Engineer: The target is allophycocyanin alpha chain 2 from Microchaete diplosiphon: SIITKMILNADAEVRYLTPGELDQINIFVKSSQRRLQLVEALTQSRATIVKQAGKDIFQRFPRLVAPGGNAYGENMTATCLRDMDYYLRLITYSVAAGDTTPIQEIGIVGVRQMYRSLGTPIDAVAESVRAMKNITTSMLSGEDASEVGTYFDYLITNLQ

The starting nanobody, numbered sequentially along its chain, is: EVQLVESGGGLVKPGGSLRLSCAASGRTFSIKTMAWFRQAPGKEREFVSAIYDDGSTNYADSVKGRFTISRDNAKNSLYLQMNSLRAEDTAVYYCAAALLRPLRGYPDFYAYWGQGTLVTVSS

Folding the sequences together gives this model.
């Protein structure tokens, strides 16, 4: 969480939390109801977000679903959609945690090497996450759209 | 959980008016969007109108200027005032609720649905 990251930074400098750090913790606590509602909403909509993003990405990258493509056939299409669901789940974890730590710690270690060895075009993976970002943030406003967009951007950057 | 119950459907002559109601109960604090959809026999369910938590509204082009969506937050109720009704407005009308602000035309993003109320526009 943002609190854990802040504590680890303070401990690394052998210091107590500053008034500014306490203010950030207070902001995190005050936002908890908003963030909990956002997690619930994204979790309830996850299958539809992935489905719509999948339609977009397969339309834009038709070679993925053509014979010889990485998403060709029902089994490979389902595998691609499961990967997209995995990344969306990491976004919901970041909303709960208030920072990108879940993406850093759970999600992206070794992923570029895995996709390279599988022959999956990494640009297509990043674009599938971008499709999910566009769909998701179009249904949000204000702070929710900005926060979720930031987490998606972090993930996209680390997939490229 | 959220439960939605529609009422107010019936038979009406062309050019007439009708007011639909939808009562929401349960975890209503998490609802961001309430909407009306309709489904004519043999057709796909289509978007009619939505109202968002900031009070802004959207209407399908086919009903704009004739229908007015509103909500009463104190009563957790959604309304659709339908004026200048036409035969093509005949459908089962559904109340729906979402935890996000869905783009119109995407019923799959609505998590909660009522049972529907029939509106028939006929001479």
């Amino acid at each position: 969480s943002i609190i854990t990251k802040m504590i680890l930074n303070a401990d690394a400098e052998v210091r107590y939390l500053t008034p500014g750090e306490l203010d950030q913790i207070n902001i995190f606590v005050k936002s908890s109801q908003r963030r909990l509602q956002l997690v619930e909403a994204l979790t309830q909509s996850r299958a539809t977000i992935v489905k719509q993003a999948g339609k977009d990405i397969f339309q834009r990258f038709p070679r993925l679903v053509a014979p010889g493509g990485n998403a060709y056939g029902e089994n490979m299409t389902a595998t691609c959609l499961r990967d997209m669901d995995y990344y969306l789940r990491l976004i919901t974890y970041s909303v709960a945690a208030g920072d990108t730590t879940p993406i850093q710690e759970i999600g992206i270690v070794g992923v570029r090497q895995m996709y390279r060895s599988l022959g999956t075009p990494i640009d297509a993976v990043a674009e599938s996450v971008r499709a999910m970002k566009n769909i998701t943030t179009s249904m949000l406003s204000g702070e929710d759209a900005s926060e979720v967009g930031t987490y998606f951007d972090y993930l996209i950057t680390n997939l490229q | 959980e959220v439960q939605l119950v529609e009422s107010g459907g019936g038979l009406v002559k062309p050019g007439g008016s009708l007011r639909l109601s939808c009562a929401a109960s349960g975890r209503t604090f998490s609802i961001k969007t309430m909407a009306w959809f309709r489904q004519a026999p043999g057709k796909e369910r289509e978007f009619v109108s939505a109202i968002y938590d900031d009070g802004s509204t959207n209407y399908a082009d086919s009903v704009k200027g004739r229908f007015t969506i509103s909500r009463d937050n104190a009563k957790n109720s959604l309304y659709l005032q339908m004026n200048s009704l036409r035969a093509e407005d005949t459908a089962v009308y559904y109340c729906a609720a979402a935890l996000l602000r869905p783009l119109r035309g995407y019923p799959d993003f609505y998590a909660y649905w009522g049972q529907g109320t029939l509106v028939t526009v006929s001479s």

Analyst: All structures and binding effects here are computed predictions, not laboratory measurements.

Engineer: Tell me whether L99->Q + F109->A leaves the nanobody binding better or worse than the starting design.

Analyst: Far worse, by prediction. Both residues sit in CDR3, where L99 rests against target E40, A41 and Q44, and F109 against target S45, T48, I49, Q52 and M139. The candidate has no reliable placement. Lost hydrophobic packing is a likely cause, though the two effects cannot be separated.

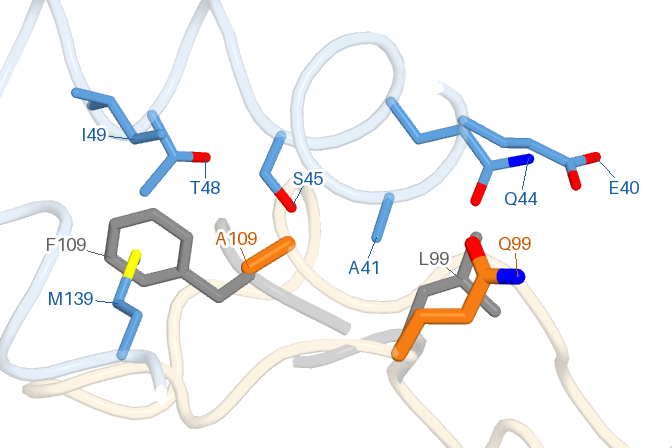
L99->Q + F109->A, with old side chains gray, new ones orange, and target residues including E40, Q44, I49 and M139 blue. These views use one predicted model apiece and draw its polar contacts as dashes; a bond that most other predictions lack is treated as absent in the text.

Engineer: With L99->V + D108->Q, does the binder become less sticky toward the target?

Analyst: Yes, it is predicted to be far less sticky. Valine shortens the side chain lying against the target helix, while glutamine removes the charge of CDR3's D108, which has a backbone hydrogen bond with target T48. No dependable pose emerges to show which matters more.

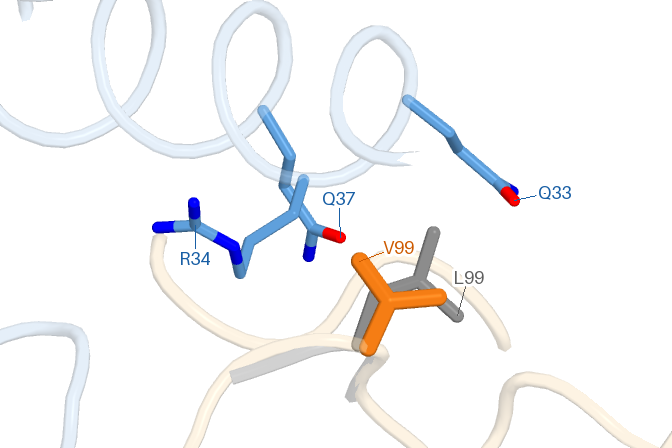
L99->V near target Q33, R34 and Q37, with the old binder overlaid on the new pose.

Engineer: Characterise the effect of L100->E + D108->Y on binding.

Analyst: Unfavourable: modelled binding suffers greatly, and the pose is uncertain. In the working design, CDR3's L100 touches target A41 and M139, nonpolar neighbours that probably suit a carboxylate poorly. The bulky tyrosine might also disturb the hydrogen bond with target T48.

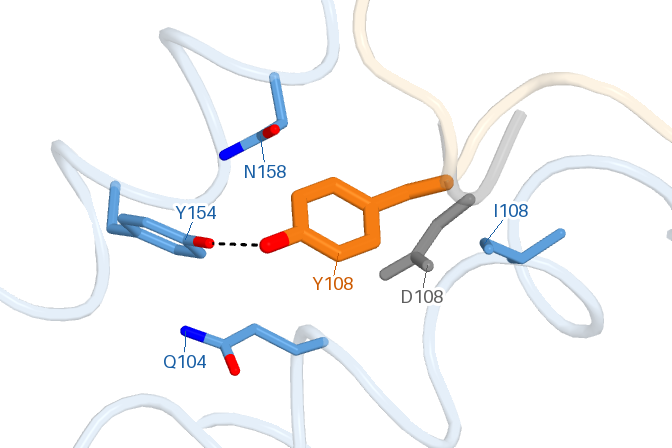
D108->Y near target Q104, I108, Y154 and N158, with the old binder overlaid on the new pose.

Engineer: Does R101->Q + F109->T reduce binding?

Analyst: Yes, predicted binding falls sharply, leaving no trustworthy pose. R101 in CDR3 bonds to target M139 backbone to backbone, which glutamine could in principle also do. That casts suspicion on losing the binder's F109 ring, although the pair cannot prove it.

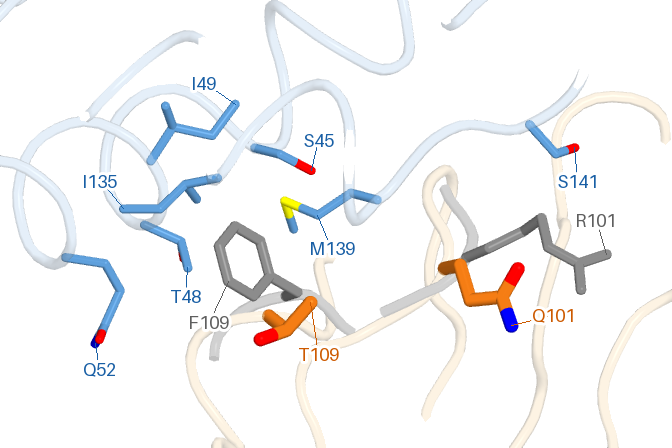
R101->Q + F109->T among target residues including T48, I49, M139 and S141.

Engineer: Does S30->Q leave affinity intact?

Analyst: Yes, predicted affinity is about the same. S30 in CDR1 only grazes target E40, whereas the longer glutamine hydrogen-bonds to it. The new bond may merely replace bonds to water. The starting nanobody remains the working design.

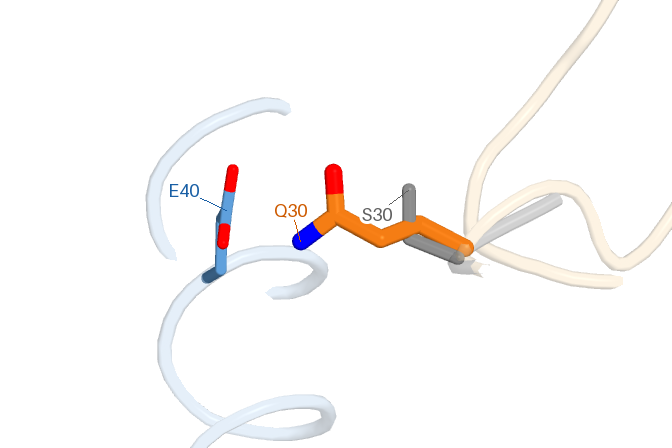
S30->Q beside target E40.

Engineer: Can you tell me whether L99->N improves or worsens binding?

Analyst: It greatly worsens predicted binding. Leucine's packing against target E40, A41 and Q44 gives way to an uncertain pose, and this time one substitution is responsible. Asparagine is roughly similar in shape but polar, suggesting that this spot needs leucine's nonpolar surface.

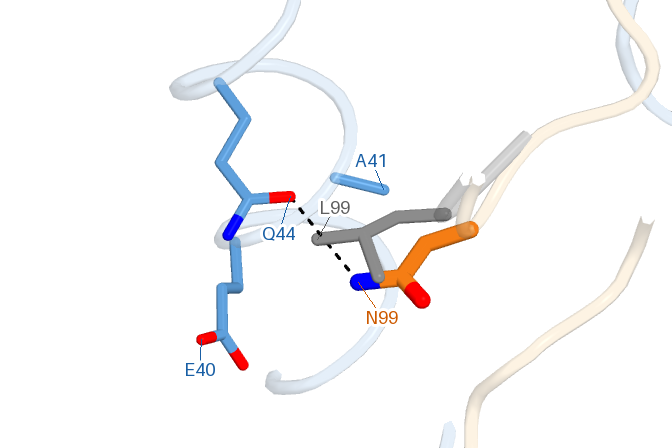
L99->N with target E40, A41 and Q44.

Engineer: Is binding better or worse with L99->Y + Y112->N than with the working design?

Analyst: Far worse, as modelled. The candidate replaces that same leucine, along with a CDR3 tyrosine that brushes target Q44, and cannot be placed reliably. A ring may be too bulky at binder position 99, though Y112->N could contribute.

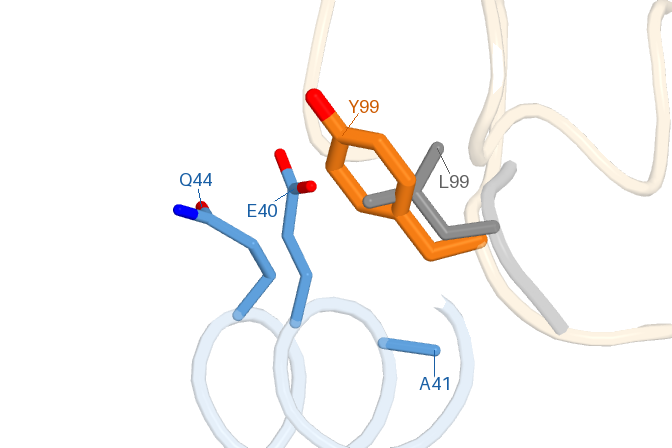
L99->Y with target E40, A41 and Q44.

Engineer: Does L100->M + Y106->H make the binder less sticky?

Analyst: No, it is predicted to be about equally sticky. Methionine keeps leucine's contacts with target A41 and M139 and adds L140. In CDR3, Y106 has no steady partner, while histidine skims target Q52. Binder F29 gains packing against target Q37, but binder R27 loses its salt bridge to target E40, and binder L99 loses target Q44. Gains and losses may cancel, and neither substitution is kept.

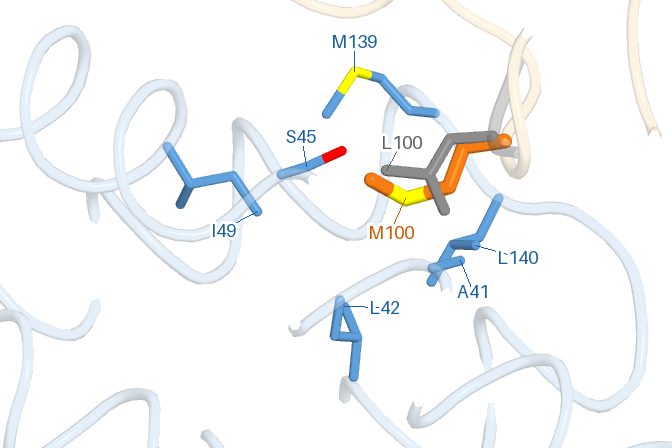
L100->M among target residues including A41, M139 and L140.

Engineer: Characterise what A111->N does to binding.

Analyst: Favourable: computed binding improves. A111 in CDR3 leans on target Q44, whereas asparagine hydrogen-bonds to target S45, and binder Y112 gains a hydrogen bond to Q44. An amide seems to suit this polar stretch of helix better than a methyl group. This candidate becomes the working design.

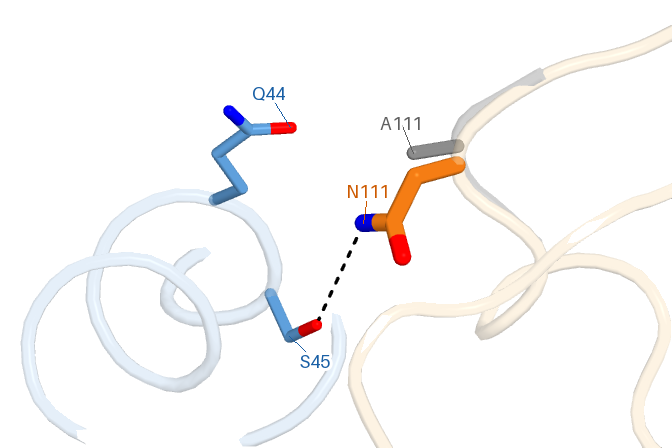
A111->N beside target Q44 and S45.

Engineer: Does F109->A, made on that design, reduce binding?

Analyst: Yes, the predicted reduction is large. Phenylalanine covers target T48, I49, Q52 and M139, while alanine scarcely reaches T48 and M139. Binder L100 picks up target S45, and binder L99 loses target E40. This single substitution isolates the ring's importance, probably as a hydrophobic bridge between two helical segments.

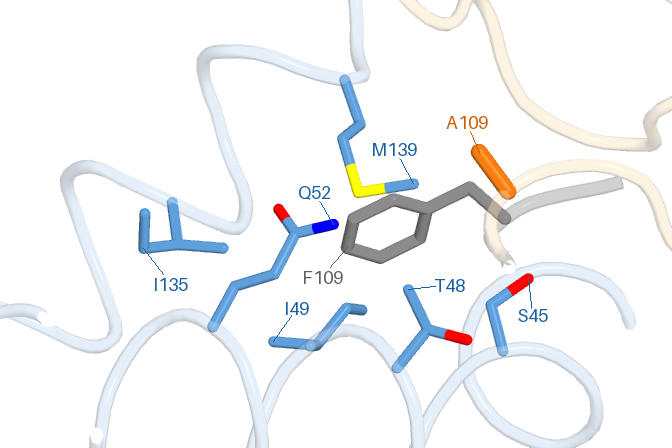
F109->A among target residues including T48, I49, Q52 and M139.

Engineer: Does R101->N + D108->E leave affinity intact?

Analyst: No, predicted affinity drops. Asparagine keeps the backbone bond to target M139 but loses arginine's packing against it. Glutamate trades the backbone bond with target T48 for packing, and hydrogen-bonds to target Q52. Binder F109 gains target S45, and binder N111 takes over from Y112 in bonding to target Q44. Losing arginine's long side chain may be the cost, but neither substitution is isolated.

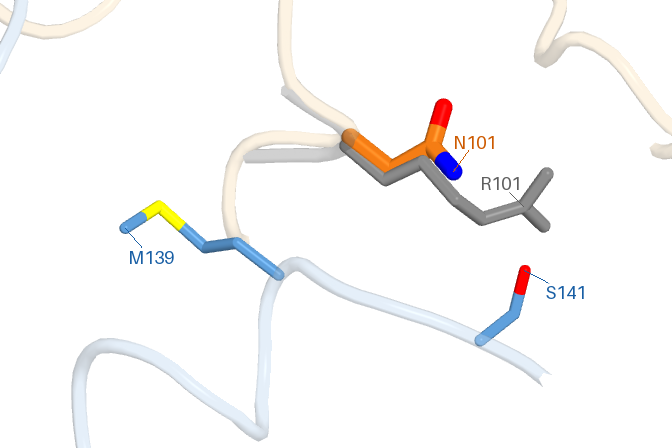
R101->N beside target M139 and S141.

Engineer: Does Y106->D + D108->E improve or worsen binding?

Analyst: It improves predicted binding. Where tyrosine has no lasting contact, D106 hydrogen-bonds to target Q52. Binder E108 keeps the backbone bond with target T48, also bonds to Q52, and forms a salt bridge with target K51, plausibly through its extra reach. The pair shares the credit and joins the working design. Since D108->E also appears in the previous candidate, its value may depend on what accompanies it.

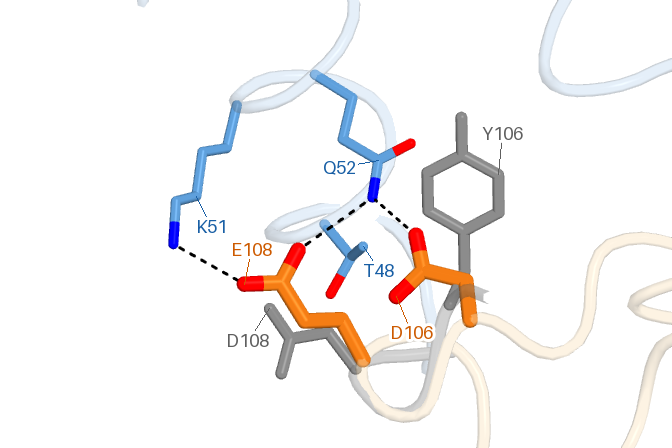
Y106->D + D108->E with target T48, K51 and Q52.

Engineer: Tell me whether F29->S + K32->R binds better or worse than the working design.

Analyst: Better, by prediction. In CDR1, F29 and K32 both touch target Q37 only lightly. Serine does the same, but arginine forms a salt bridge with target D144, and binder L100 gains packing against target L140. The new charge pair is a plausible explanation, although serine's part is not separated. Both substitutions carry forward.

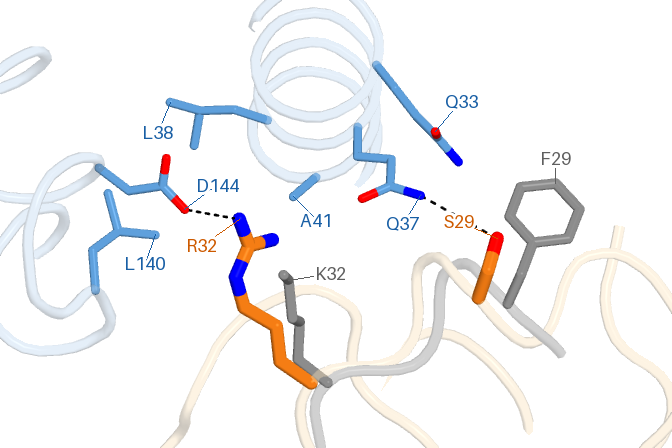
F29->S + K32->R among target residues including Q37, L140 and D144.

Engineer: With R104->F, does the binder become less sticky?

Analyst: Yes, it is expected to be less sticky. Neither side chain at this CDR3 position holds a target contact. Binder E108 loses its hydrogen bond to target Q52, while binder S29 gains a backbone bond with target Q37. These contacts do not clearly explain the decline, and arginine stays.

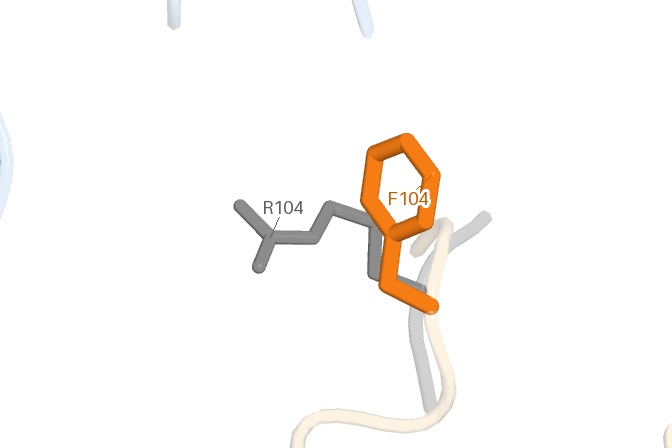
R104->F, with no target residue near enough to draw.

Engineer: Which design is best overall?

Analyst: The one carrying F29->S + K32->R + Y106->D + D108->E + A111->N. It has a confidently modelled interface and is predicted to bind far better than the start: EVQLVESGGGLVKPGGSLRLSCAASGRTSSIRTMAWFRQAPGKEREFVSAIYDDGSTNYADSVKGRFTISRDNAKNSLYLQMNSLRAEDTAVYYCAAALLRPLRGDPEFYNYWGQGTLVTVSS

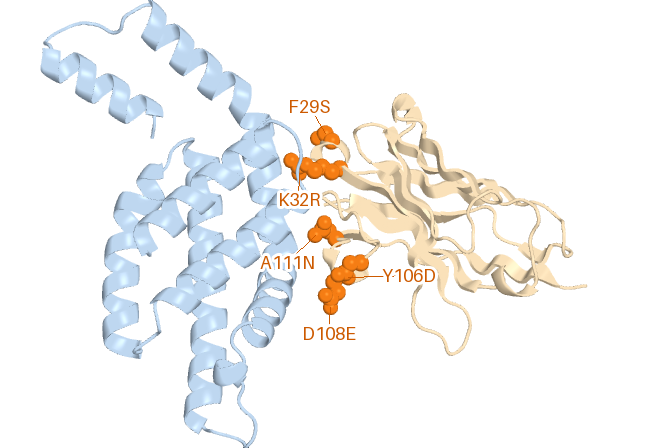
The whole final complex, with the target pale blue, the binder pale orange, and side chains that differ from the start as orange spheres.

Engineer: What does this target want from a binder?

Analyst: The predictions favour a hydrophobic centre in CDR3. The clearest cases are leucine at 99, against target E40, A41 and Q44, and phenylalanine at 109, across target T48, I49, Q52 and M139. Binder position 100 appears to suit leucine or methionine near target M139 and L140, while arginine at 101 adds packing to its backbone bond.

Around that centre, they favour matched polar partners: binder N111 with target S45, and binder Y112 with target Q44. With support only from paired substitutions, they also favour acidic residues at 106 and 108 facing target Q52 and K51, and arginine at 32 facing target D144. Binder R27 retains its salt bridge with target E40.

They argue against shrinking binder F109, making L99 polar, or putting phenylalanine at 104, even though that position has no steady contact. Less certainly, they disfavour valine or tyrosine at 99, glutamate at 100, and shorter amide side chains at 101.